Researcher: The target is a bacterial DUF6597 domain-containing transcriptional factor: MIRDNRVKVRFFAPPADLAPCISVLYRMEIDLPEGEVMTDYLHPEWCNLRFFARNLPRAEVADGTTIHGKRFLAAGPSSYPTRFQIGATRMWGLGLLPLGWARFIGVPAADFANTAADGEAEAAFAPFAPWCD

The starting nanobody, numbered sequentially along its chain: QVQLVESGGGLVQAGGSLRLSCAASGSISSFFLTGWYRQAPGKQRELVATILMSRNTFYADSVKGRFTISRDNAKNTVYLQMNSLKPEDTAVYYCRHYQFRGGELYDYWGQGTQVTVSS

Co-folded model of the target and the binder:
Amino acid sequence: MIRDNRVKVRFFAPPADLAPCISVLYRMEIDLPEGEVMTDYLHPEWCNLRFFARNLPRAEVADGTTIHGKRFLAAGPSSYPTRFQIGATRMWGLGLLPLGWARFIGVPAADFANTAADGEAEAAFAPFAPWCD
Amino acid sequence: QVQLVESGGGLVQAGGSLRLSCAASGSISSFFLTGWYRQAPGKQRELVATILMSRNTFYADSVKGRFTISRDNAKNTVYLQMNSLKPEDTAVYYCRHYQFRGGELYDYWGQGTQVTVSS
């Protein structure tokens, strides 16, 4: 729930030249006591890349598969929300439209449908790894 | 803070070529988008060409086939090779670097370099 008073969200307009490629740019600040976590659901998008500063999340995708402890999570097209268990952190994210996937990622989007990958481990997302810092 | 310095502009006859350079004071490897824009007198600034961090390129229709954008991350420099120049290409050319990292937007512009194409 992005309306929680402990969660602050800011959206950024992409540059006009990237509007056909980018659906959303955002930053989320999660303010929780240390050691505490919250469960939240992030809305399905055609594609999204998410980056976490600390207290790295546990994420569960549509088939129940989980990914844990990654600072860069990359997801292709999804019909389902991803369920996150997340502590106090800053998260920032990028939603890609189909044209954006083709231009920035370039591999078949179906290979990443309804799942999440470690963006630092997959070659397809290597250009975005510096965004973690 | 990154600073951008364009160079390579000047006066050239129609049909000629120029190569513009945009040197950055810091690393450009993480920049999401780099582009060249131009502004002719009395007109609004317009996109000419972009190159993404993935090295994919995009060109305005008016320059396709004549202009080529490239980037050299080791030299922190972006280039615009302009061939078959026309008088309507006359403008001040600006480079732009755009970055979204750590949840912050950084949008850097150079001071511009004049290109004048005589008939």

Modeller: All structures and binding changes here are computed predictions, not observations.

Researcher: In the binder's CDR3, G103 makes a backbone hydrogen bond to target R27, and E104 forms a salt bridge with the same arginine. Is G103W+E104Q going to bind worse?

Modeller: Yes, far worse in the prediction, with no reliable pose. Added bulk or lost charge could each disturb the hold on R27.

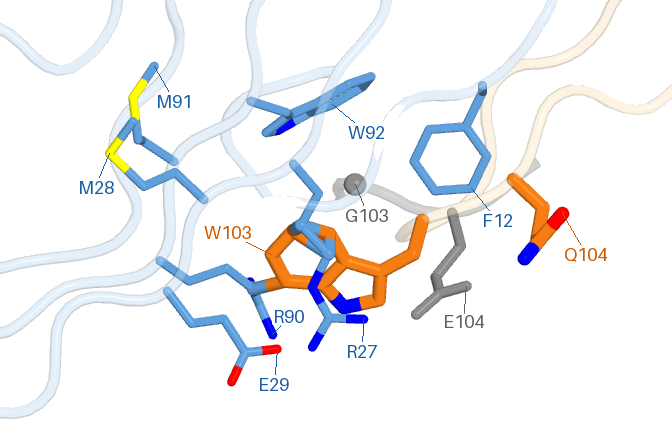
G103W+E104Q near target R27, R90 and W92, with old side chains gray, new ones orange and target residues blue. The close-ups each come from a single predicted structure, whose polar contacts are dashed; the text follows the consensus of the predictions, so the two can differ.

Researcher: Binder F32, in CDR1, rests against target L18, F104, F128 and W131. Would F32Y+E104K, which also alters that salt bridge, be expected to raise or lower binding?

Modeller: Lower it sharply, most likely. The model cannot place this variant with confidence. A hydroxyl may suit that hydrophobic patch poorly, and lysine could repel target R27, but the effects aren't separable.

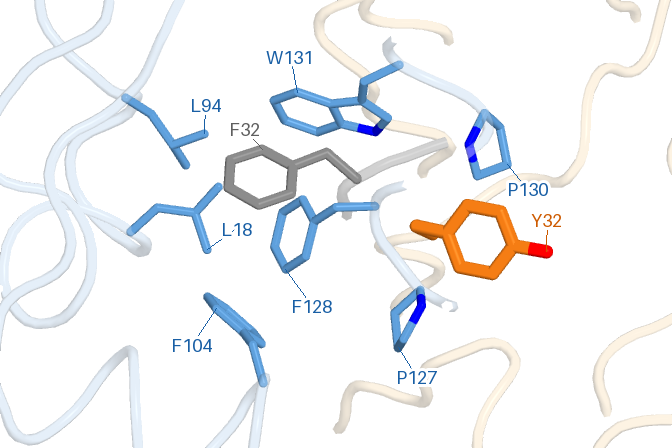
F32Y among target L18, F104, F128 and W131.

Researcher: Binder S54, in CDR2, hydrogen-bonds to the backbone of target R103. Does S54G+G103K, again replacing the glycine at target R27, enhance binding?

Modeller: No, predicted binding falls, and the pose is uncertain. Glycine lacks serine's hydroxyl, while lysine brings positive charge near target arginines; either might matter.

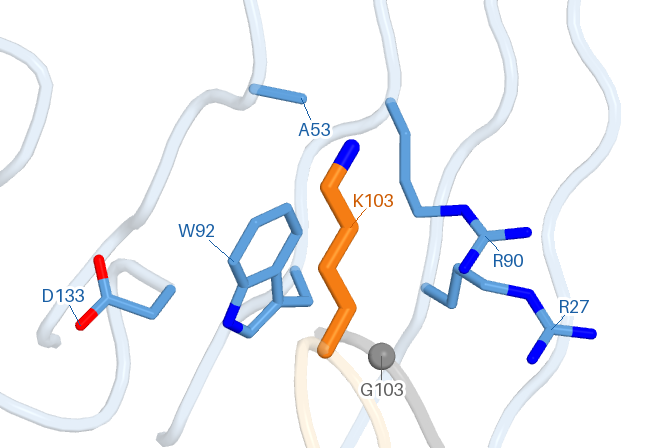
G103K laid onto the parent's pose, near target R27, R90 and W92.

Researcher: Binder S30, in CDR1, only grazes target P130 and W131. Is binding better after S30I, or not?

Modeller: Not better; it is predicted to be about unchanged. Isoleucine lies against target P130, apparently too peripheral a contact to help. The parent stays.

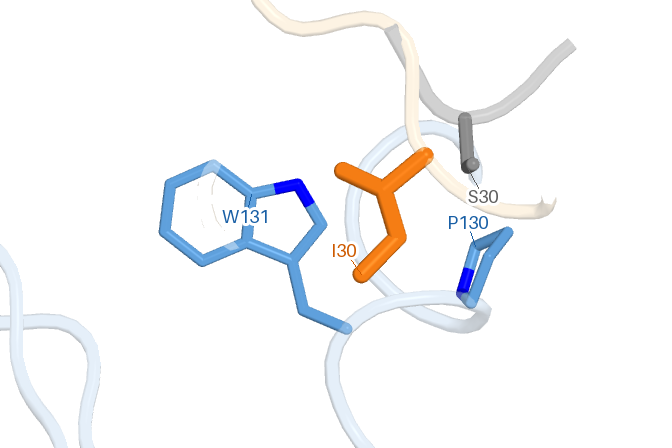
S30I beside target P130 and W131.

Researcher: Does G103V alone, at the backbone link to target R27, make the nanobody bind better?

Modeller: No, it is predicted to bind far worse, without a dependable pose. This isolates the glycine: the loop may need its backbone freedom or lack room for a side chain.

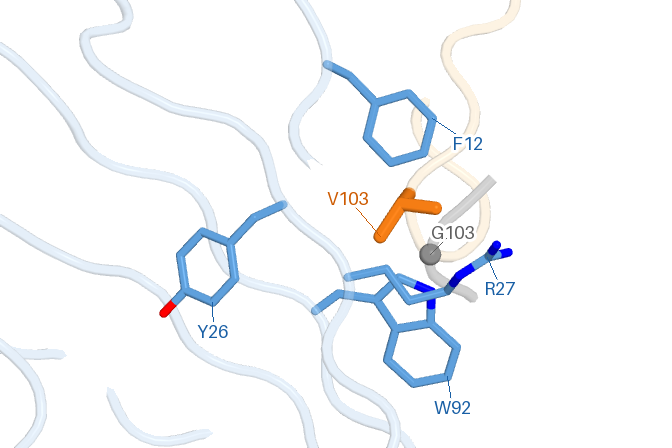
G103V near target F12, Y26, R27 and W92.

Researcher: Binder Y98, in CDR3, leans on target P15, while S30 skims target P130 and W131. Is S30Y+Y98R worse at binding than the parent?

Modeller: Yes, the model rates it worse. Y30 meets target P130, R98 keeps P15 and adds a salt bridge to D17, and binder M53 reaches target F104. However, framework Y37 loses its hydrogen bond to D17. Perhaps the new bridge doesn't repay losing that bond and the ring at 98.

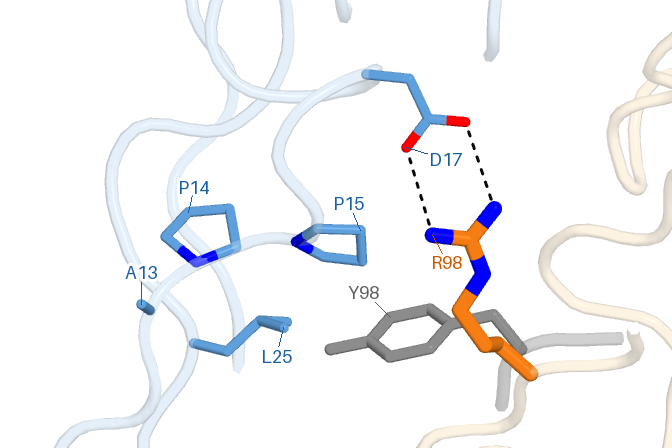
Y98R near target P15, D17 and L25.

Researcher: Is S30M+G103D, changing the light touch on target P130 and the glycine bonded to target R27, going to bind worse?

Modeller: Yes, much worse by prediction, with no trustworthy pose. Aspartate might seem suited to the nearby arginines, but given G103V, I suspect losing glycine.

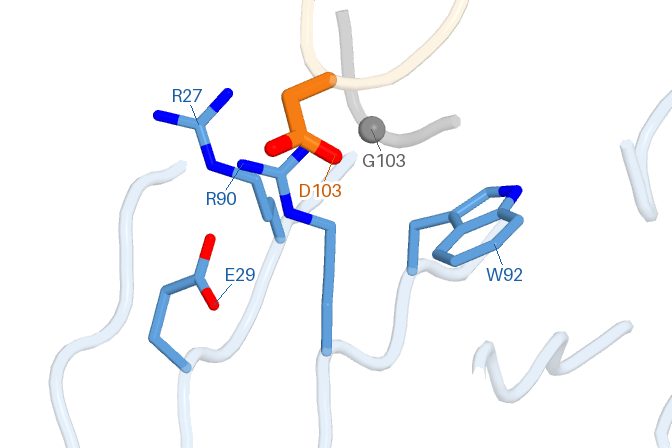
G103D laid onto the parent's pose, near target R27, E29 and R90.

Researcher: Would G103F, at that same contact with target R27, be expected to raise or lower binding?

Modeller: Lower it greatly, most likely. No convincing pose emerges, so an aromatic ring seems no more welcome than valine.

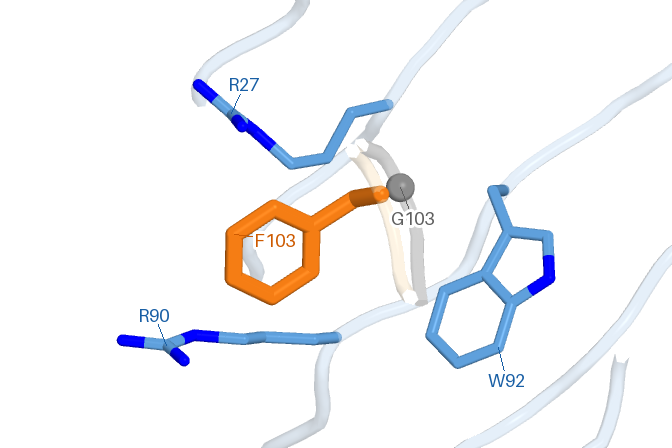
G103F near target R27, R90 and W92.

Researcher: Does G103N, a smaller, polar replacement facing target R27, enhance binding?

Modeller: No, computed binding drops steeply, and the pose is again unresolved. Polar and hydrophobic replacements fare alike, which points to shape or backbone geometry.

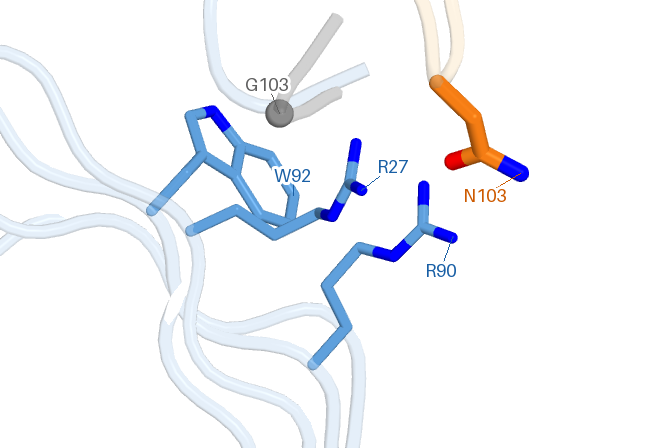
G103N laid onto the parent's pose, near target R27, R90 and W92.

Researcher: Binder N56, in CDR2, brushes target R103, and L105, in CDR3, sits against target F12. Is binding better after N56F+L105T, or not?

Modeller: Better, yes, in the prediction, so this becomes the parent. F56 still only brushes target R103, and T105 loosens the F12 contact, so their own contacts don't explain it. Binder L52 gains target L18 and M53 gains target F104, suggesting that CDR2 settles more snugly. Neither change can take sole credit.

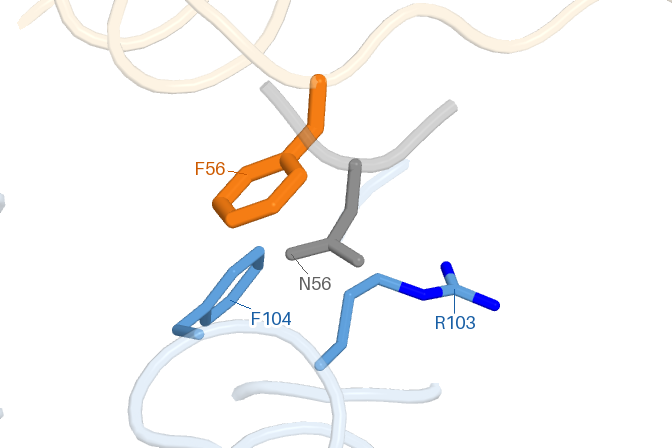
N56F beside target R103 and F104.

Researcher: Binder R55, in CDR2, has slight contact with target P127. Does R55I make it bind better?

Modeller: No, predicted binding stays about the same. Isoleucine makes no lasting target contact, so the position probably contributes little. R55 stays.

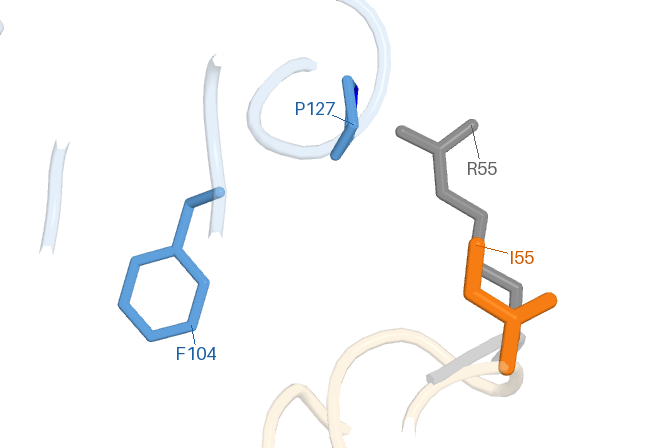
R55I near target F104 and P127.

Researcher: Binder G102, in CDR3, hydrogen-bonds through its backbone to target R90 and to the backbones of W131 and D133. T105 hardly reaches target F12. Is G102L+T105V worse than the parent?

Modeller: No, it is predicted to be better, and both changes carry forward. L102 keeps the R90 bond and trades the other two for packing against target W92 and D133. V105 restores close contact with F12. In CDR1, F32 gains target L25 and L33 gains P15. Extra hydrophobic burial plausibly helps, though the changes aren't separated.

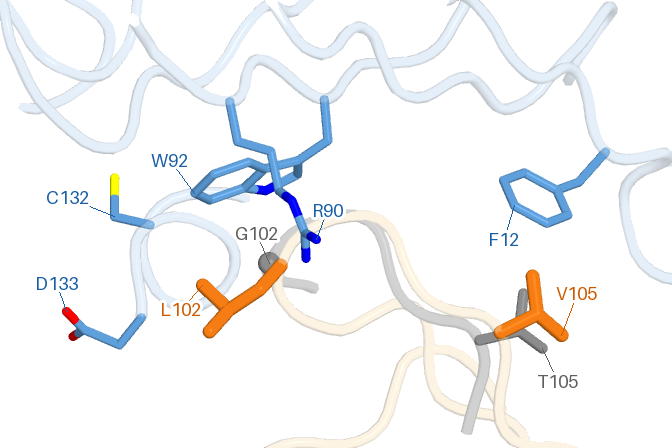
G102L+T105V with target F12, R90, W92 and D133.

Researcher: Binder Y98 now lies against target P15 and L25. Is Y98F going to bind worse?

Modeller: No, about equally in the model. Phenylalanine keeps both contacts, suggesting the ring matters more than the hydroxyl. The parent keeps Y98.

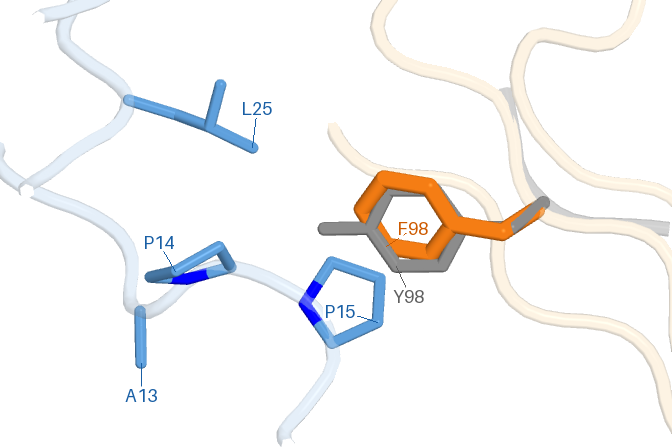
Y98F beside target P15 and L25.

Researcher: Binder L33, in CDR1, contacts target P15 and L18. Would L33Y be expected to raise or lower binding?

Modeller: Raise it, most likely, making this the new parent. Tyrosine keeps both contacts, reaches target D17 and hydrogen-bonds to it. Framework L47 also meets D17, while Y37 lets go of it and F32 loses target L25. The likely advantage is one side chain serving both the hydrophobic surface and its acidic neighbour.

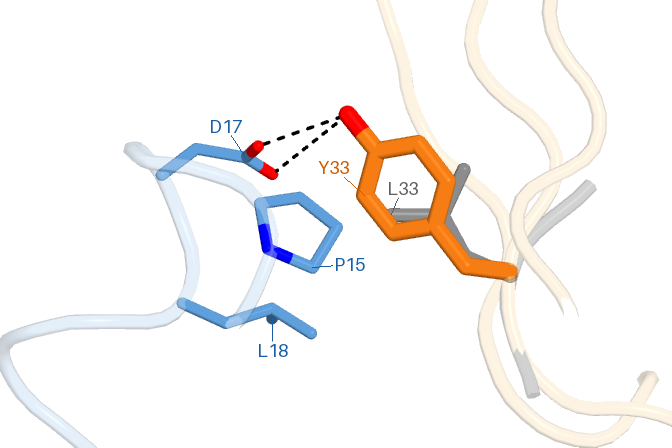
L33Y with target P15, D17 and L18.

Researcher: In CDR3, R96 initially formed a salt bridge with target D17 but now just grazes P15. L102 contacts target R90, W92 and D133. Does R96M+L102V enhance binding?

Modeller: No, it is predicted to reduce binding. M96 has no stable target contact, and V102 keeps R90 and W92 but loses D133. Binder T50 gains a hydrogen bond to target D17, and F58 gains target L18 and R103, apparently without compensating. Shorter reach at 102 or lost charge at 96 could be responsible.

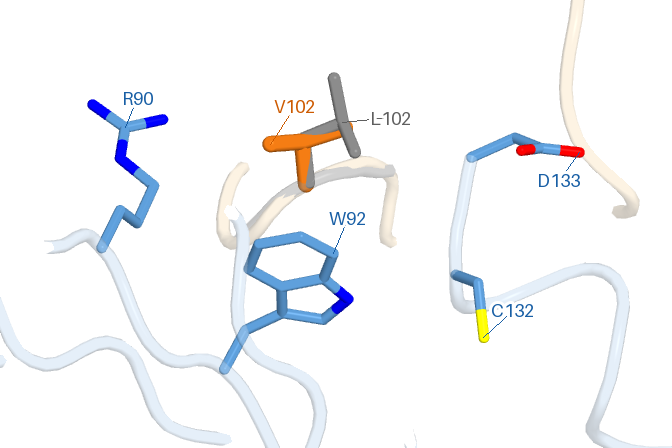
L102V near target R90, W92 and D133.

Researcher: Binder L52, in CDR2, nestles against target L18 and F104, and G103 still bonds to target R27. Is binding better after L52M+G103I, or not?

Modeller: Not. It's far worse in the prediction. M52 keeps both contacts, I103 keeps the backbone bond, and binder R96 moves against target P15, but binder E104 loses its salt bridge to R27. A side chain at 103 may distort the loop, though M52 could contribute.

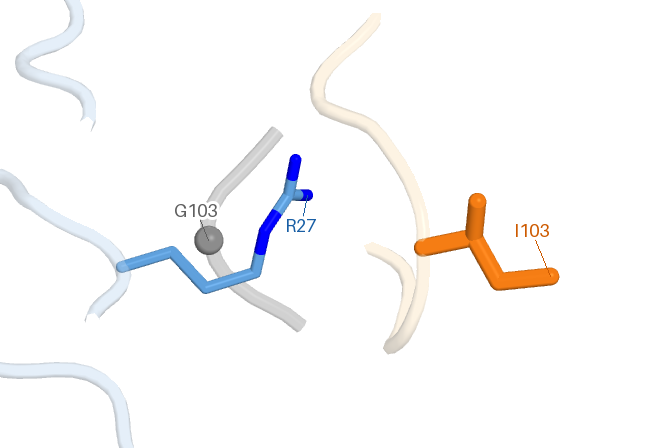
G103I near target R27, with the parent laid onto the variant's pose.

Researcher: Which design is best overall?

Modeller: The one carrying L33Y+N56F+G102L+L105V, with position 105 reached by way of threonine. It is predicted to bind far better than the start, with a confidently modelled interface.

Its sequence: QVQLVESGGGLVQAGGSLRLSCAASGSISSFFYTGWYRQAPGKQRELVATILMSRFTFYADSVKGRFTISRDNAKNTVYLQMNSLKPEDTAVYYCRHYQFRLGEVYDYWGQGTQVTVSS

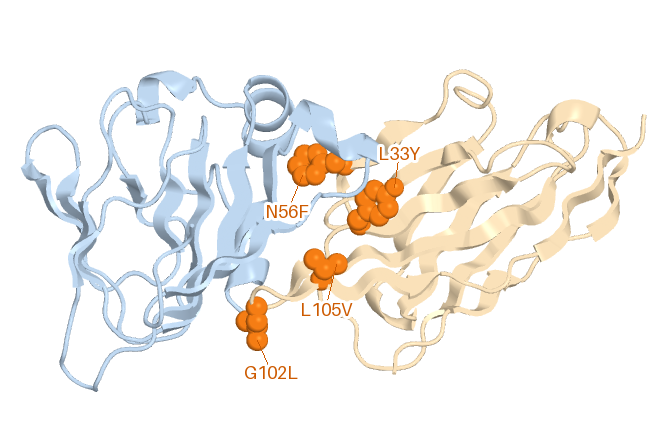
The whole final complex, target pale blue and binder pale orange, with side chains that differ from the start as orange spheres.

Researcher: What does this target want from a binder?

Modeller: The predictions favor broad hydrophobic coverage with a few polar anchors. Binder F32 covers target L18, I22 and W131. In CDR2, L52, M53 and F56 all meet target F104, with F56 also reaching P127 in the final model. Tyrosine at 33 spans target P15 and L18 while bonding to D17.

In CDR3, they favor an aromatic ring at 98 against target P15 and L25, leucine at 102 against W92, and valine at 105 against F12. Binder F100, never varied, contacts target F12, L25, Y26, W92 and W131. Glycine at 103 and glutamate at 104 hold target R27.

Above all, avoid replacing binder G103: every variant that does so is predicted to bind worse, usually far worse. Keeping binder F32 and E104 is prudent, though neither is changed alone, and isoleucine at 30 or 55 offers no predicted gain.